# Fitting a minibinder to an Iamia (2Fe-2S) ferredoxin domain

This site on the (2Fe-2S) ferredoxin domain-containing protein from Iamia mixes nonpolar side chains with charged groups and loop backbone. A binder has to cover the greasy surface without stripping water from polar groups and leaving them unpaired. All structures and outcomes here are model predictions, untested by experiment.

Target sequence: MTDPDAPRPVRLPWRDAVVLVCRECDGRGGLSPKKVRKALKGRVGATLPRRSVRVLAASCLDACPKQGVTVATAGASERAVVVRTRAQCDGVVDALAADLPTAS

Starting minibinder, 78 residues: QSYSFNMSKKEYEEFAGIFFFLAFRLLREKGKSDSLSDSDREELRRRYKSYMKSNYKDYSDKEIDRFFELFYRAFFLQ

Predicted complex (target, then binder):
């Protein structure tokens, strides 16, 4: 039965991985969650294939740490780490890149 | 009206992100690469709805089921 309330089409998902950043962490001693997302997005865009990885905000990933921001990745592997700096954000993306199927 | 989806672009991305995270997790748990059985699909729905109800109190059970159907099609059925 065709339903006029049928859900609208969505864009194709990223097939390799998703990176979730806890938006509820305070980010004490480092970058805020918003700045963490920006840093992660920047590194993904600079170093990974288009549509391979998406960086998104999420609620309540785990207990928020006293310092830093929780970042969780899922794809070929699943990881969770706490980041405070741009360099640590770059490290998350670089570790994820090693798991992607895009190597020549 | 029930056929109108009042979900912002930011909400859409966040709700999809949780779905994809849980989908990747369940696929790994089941040793699968790109498809789920009907029972696995219902388990994914249960996990997604549990997360959504705990974290987004303004959305009804019916609305969350609609989000699930949208993202399931996007992830698995393209």

At the start, most contacts come from the binder's first helix, which presents both aromatic and charged side chains. Each variant is made from the current lead, the best design so far, and compared with it.

## Variant 1

Swapping Y to W at position 12 and Y to I at position 51 is predicted to loosen binding. In the binder's first helix, Y12 rests on target V10, while W12 finds no lasting partner. In the second helix, isoleucine lacks the hydroxyl that lets Y51 hydrogen-bond to the backbone of target S59. Binder E14 and Y56 gain hydrogen bonds to S59, apparently without making up the difference.

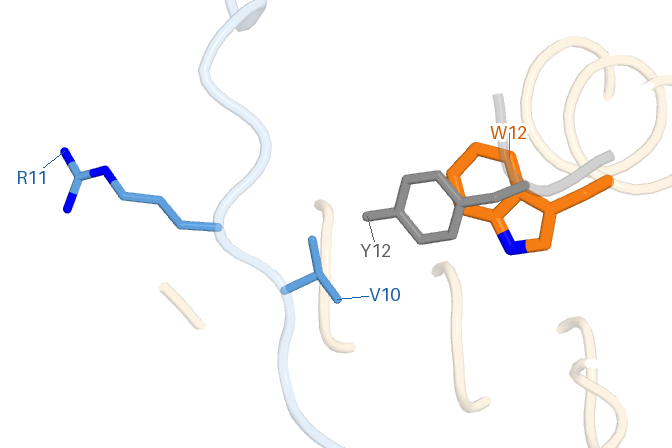
Y to W at position 12 near target V10 and R11, with the old side chain gray, the new one orange and target residues blue. In every panel, a dashed line is a polar contact in that particular model; a bond that most other predictions lack is treated as absent in the text.

## Variant 2

E to K at position 14 is likely to be very detrimental to binding. Binder E14, in the first helix, lies against target A58 and forms a salt bridge with target R23. The variant cannot be placed reliably, plausibly because lysine turns that attraction into repulsion.

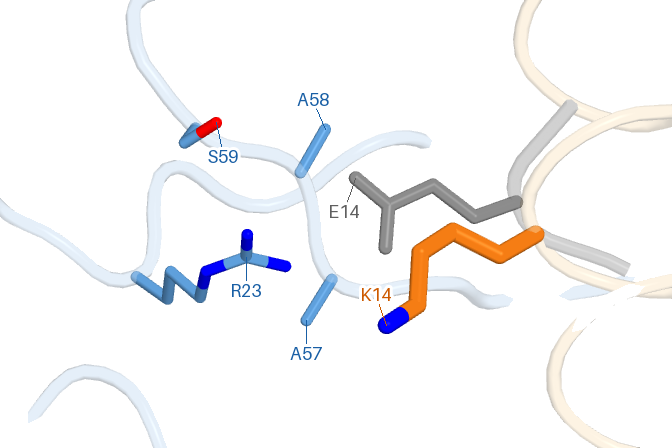
E to K at position 14, with target R23, A57, A58 and S59.

## Variant 3

With S to A at position 2 and F to L at position 75, the binder is predicted to associate far less readily than the current lead. Binder S2 has no lasting contact, whereas F75, in the third helix, hydrogen-bonds through its backbone to target R15. Leucine could offer the same bond, and the variant's placement is uncertain, so the loss is unexplained.

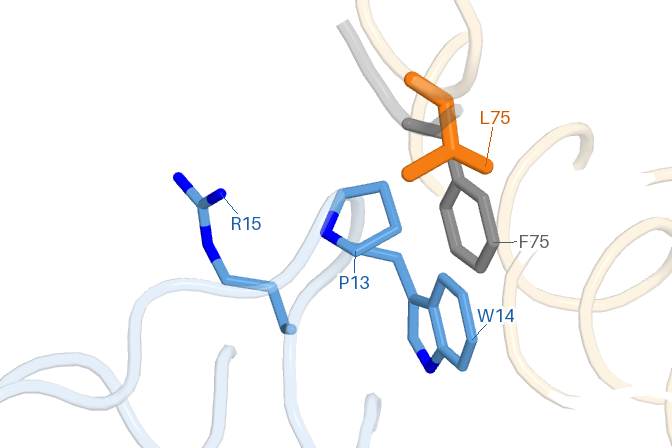
F to L at position 75, with target P13, W14 and R15.

## Variant 4

Together, Y to F at position 12, A to I at position 74 and F to M at position 75 weaken computed binding. The original residues all meet the target loop spanning V10 to R15. No dependable arrangement emerges for the variant, and no single swap can be blamed.

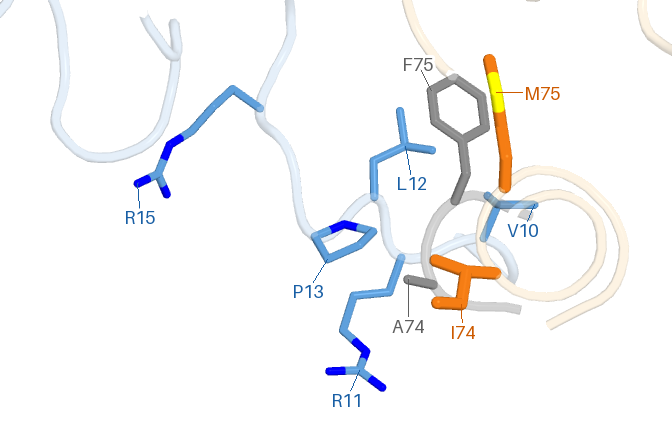
A to I at position 74 and F to M at position 75, with target V10, L12, P13 and R15.

## Variant 5

Alone, A to I at position 74 is likely beneficial for binding, and this variant becomes the current lead. The binder's alanine only grazes target V10 and P13, while the longer isoleucine settles against target L12. Burying more nonpolar surface probably outweighs the lost contact between binder E14 and target A58.

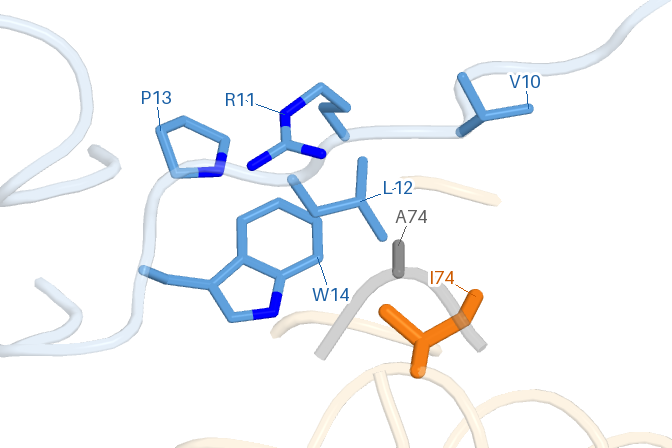
A to I at position 74, with target V10, L12 and P13.

## Variant 6

A variant with M to R at position 7, Y to F at position 56 and Q to L at position 78 is expected to associate less readily. Position 7 stays out of steady contact. F56 still brushes target R23 but no longer S59, and L78 loses glutamine's light touch on target R15. Binder E14 trades contact with target A57 for a hydrogen bond to the S59 backbone. These small changes single out no cause.

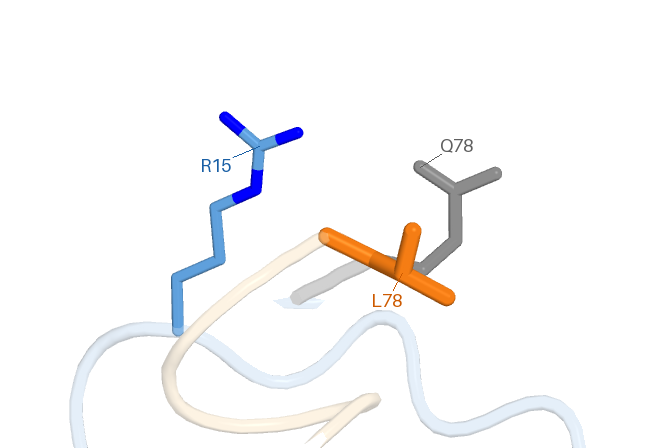
Q to L at position 78, with target R15.

## Variant 7

Built into the current lead, F to N at position 24 and Q to E at position 78 loosen predicted binding. Binder F24, in the first helix, covers target D16, A17, V18, A74 and G75, while the smaller, polar asparagine only skims A74 and G75. The binder shifts, its F21 leaves target V18, and position 78 loses target R15. Reduced nonpolar cover is a plausible cause, though the swaps are not separated.

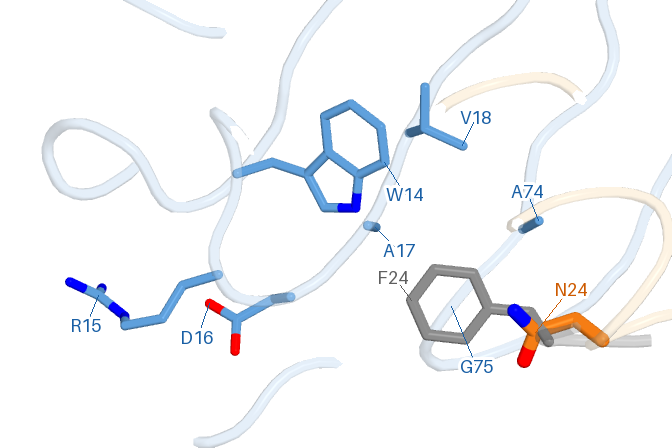
F to N at position 24, with target D16, A17, V18, A74 and G75.

## Variant 8

By itself, Y to F at position 12 is likely to harm binding greatly. In the current lead, Y12 just reaches target L12. Phenylalanine sits against target V10 instead, and binder E13 loses contact with target L56. The contacts do not explain why removing a hydroxyl costs so much.

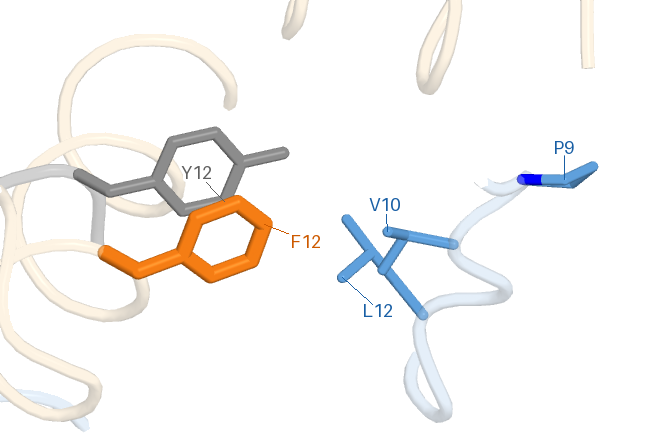
Y to F at position 12, with target P9, V10 and L12.

## Variant 9

The variant with F to W at position 24 is modelled to associate far less readily. Tryptophan keeps target A74 and G75 but gives up D16, A17 and V18. The binder moves and its F21 loses target V18 and T73, suggesting that the larger ring fits poorly. Gains elsewhere, including a salt bridge from binder R25 to target D62, do not compensate.

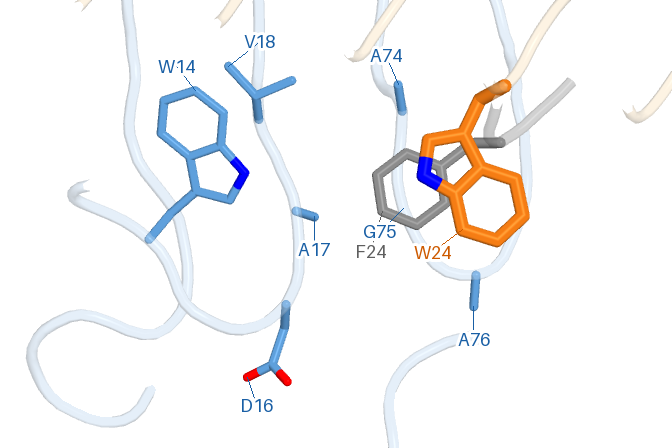
F to W at position 24, with target D16, A17, V18, A74 and G75.

## Variant 10

Swapping F to A at position 24 sharply loosens predicted binding. Of the patch the ring covered, the methyl group only just reaches target A74. The binder shifts, its E13 leaves target L56, and its F21 again leaves target V18. Since asparagine, tryptophan and alanine all accompany that last loss, F24 seems to steady this lead's seating.

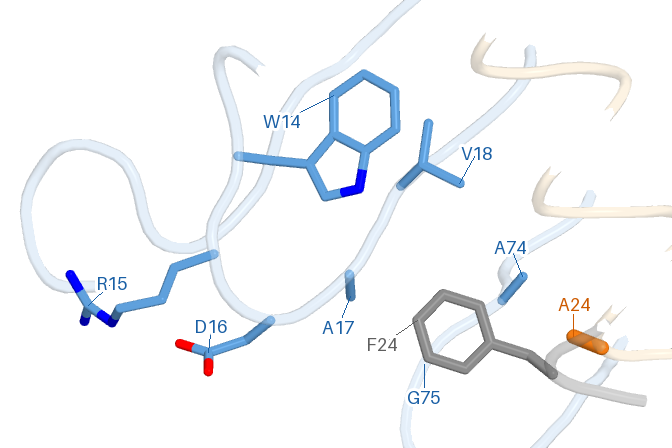
F to A at position 24, with target D16, A17, V18, A74 and G75.

## Variant 11

F to K at position 75 is expected to be detrimental to binding. Neither the current lead's phenylalanine nor the lysine holds a lasting target contact. Binder Y3 gains target P7 while binder E13 loses target L56, so the effect may be indirect.

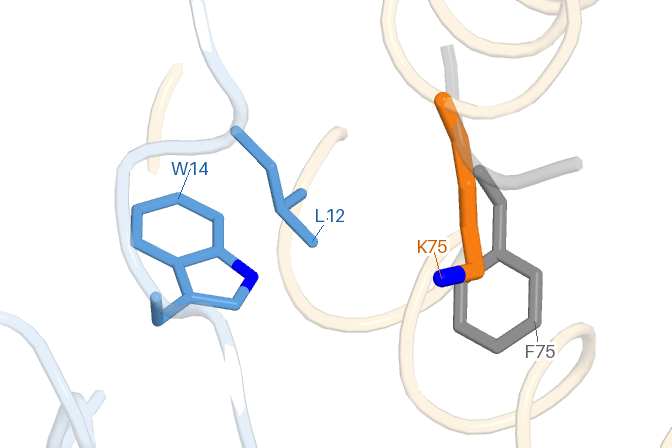
F to K at position 75, with target L12 and W14.

## Variant 12

With R to N at position 25 and Y to L at position 56, predicted association is far poorer. Binder R25 forms a salt bridge with target E78, which a short, neutral asparagine cannot reproduce, while Y56 only brushes target R23 and S59. The lost charge is the likelier cause, but it is not isolated and the variant has no reliable placement.

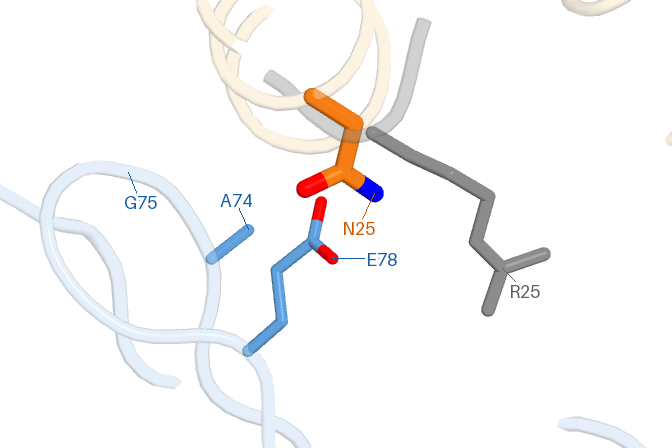
R to N at position 25, with target A74, G75 and E78.

## Variant 13

Combining Y to H at position 3, I to L at position 18 and R to V at position 25 greatly weakens modelled binding. Binder Y3 has no regular partner, and I18 hardly meets target L20. The new arrangement is unresolved, but this variant also removes the charge paired with target E78, adding to the suspicion that R25 matters.

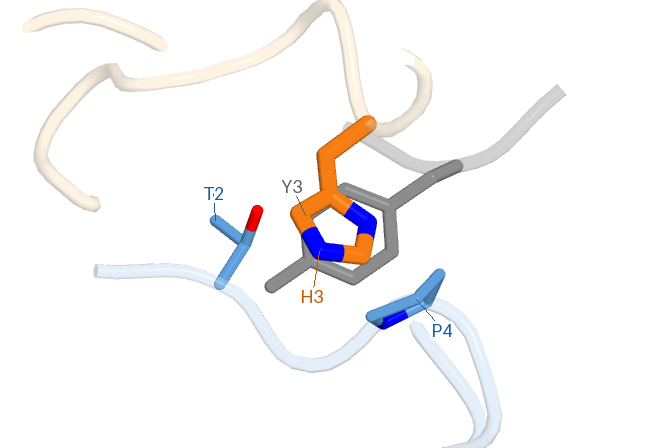
Y to H at position 3, overlaid on the current lead's pose, with target T2 and P4.

## Variant 14

Y to F at position 12, F to Q at position 20 and R to E at position 66 are together predicted to benefit binding, and all pass into the new lead. Binder F20, in the first helix, lies on target L12 and W14. Q20 keeps W14, reaches V18 and hydrogen-bonds to the R15 backbone, which a phenyl ring cannot do. F12 now meets target P13, and position 66 remains without a partner.

The binder shifts, bringing its A16 onto target P13 and its F19 onto target W14, although its E14 loses the salt bridge to target R23. Because F12 alone fares badly, the gain probably depends on its companions, with Q20 the most visible candidate.

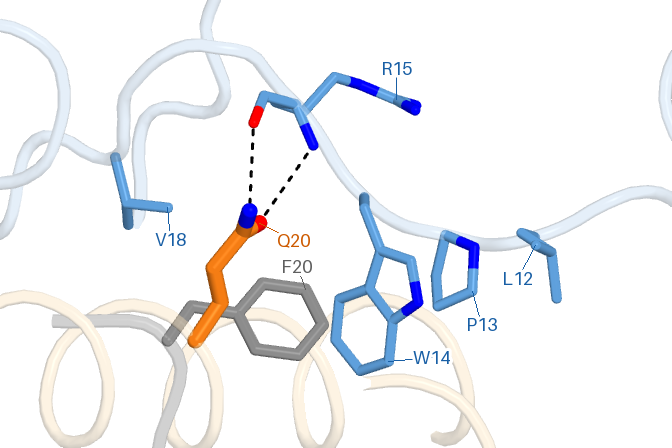
F to Q at position 20, with target L12, W14, R15 and V18.

## Variant 15

The variant with F to G at position 21 is expected to associate much less readily. Binder F21 nests among target V18, L20, A72, T73 and A74, a largely nonpolar stretch of strands. Glycine removes the ring and may also destabilize the helix, and either could explain why no trustworthy complex emerges.

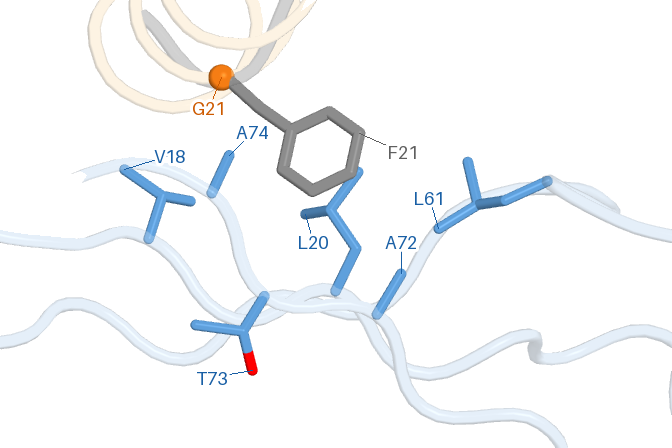
F to G at position 21, overlaid on the current lead's pose, with target V18, L20, A72, T73 and A74.

## Variant 16

N to G at position 6 with F to A at position 24 greatly tightens predicted binding, and both swaps are kept. Position 6 has no lasting contact before or after. F24 lies on target D16, A74 and G75, whereas A24 sits against target E78. The binder reseats, with its F12 moving from target P13 to L12 and its E13 gaining target P13 and W14.

The same alanine is very costly in variant 10. Perhaps a small side chain permits a better seating once Q20 and its companions are present, though G6 may also contribute.

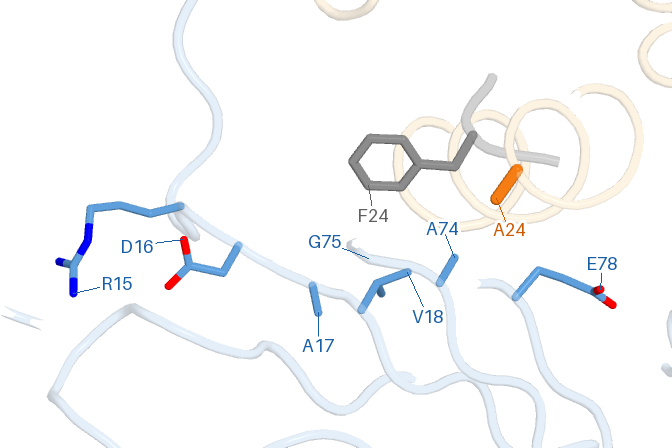
F to A at position 24, with target D16, A74, G75 and E78.

## Variant 17

F to I at position 5, A to R at position 24 and Y to I at position 51 are likely very detrimental to binding, so the lead stands. Binder F5 rests on target V10 and A24 on target E78, while Y51 lies along target S59 and L61 and hydrogen-bonds to the S59 backbone. Lost rings or a crowded arginine could be responsible, but the variant's placement is too uncertain to say.

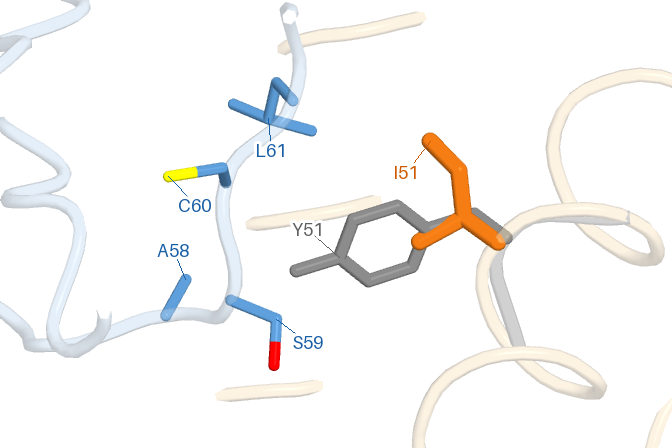
Y to I at position 51, overlaid on the current lead's pose, with target S59, C60 and L61.

## The best design

Variant 16 is the best overall and is predicted to bind far better than the start. It carries G6, F12, Q20, A24, E66 and I74.

Final sequence: QSYSFGMSKKEFEEFAGIFQFLAARLLREKGKSDSLSDSDREELRRRYKSYMKSNYKDYSDKEIDEFFELFYRIFFLQ

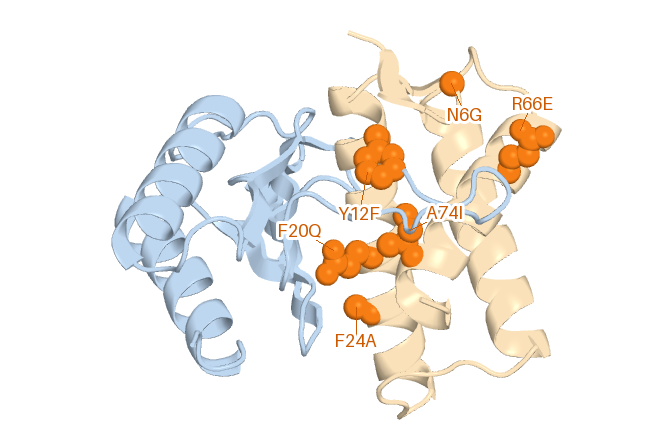
The whole final complex, with the target pale blue, the binder pale orange and side chains that differ from the start as orange spheres.

## What this target wants from a binder

The predictions favor a first helix with a large nonpolar side chain at position 21, where phenylalanine covers target L20, L61, A72 and A74. Beside it, a hydrogen-bonding side chain suits position 20, where glutamine bonds to target W14 and the A74 backbone. Complementary charges flank this center: binder E13 pairs with target R54, binder E14 with target R23, binder R25 with target D62 and E78, and binder R28 with target E78.

Around the helix, the favored design covers target V10 and L12 with nonpolar binder residues F5, F12, L70, I74 and F75, of which I74 shows a benefit in isolation. Binder Y51 and N55 supply hydrogen bonds to target S59.

The predictions argue against a positive charge at binder position 14, glycine at 21, tryptophan at 24 and lysine at 75. Less directly, they disfavor removing R25 or Y51. Positions 12 and 24 depend on context: phenylalanine and alanine there are favored alongside the other retained swaps, but each is costly alone in an earlier lead.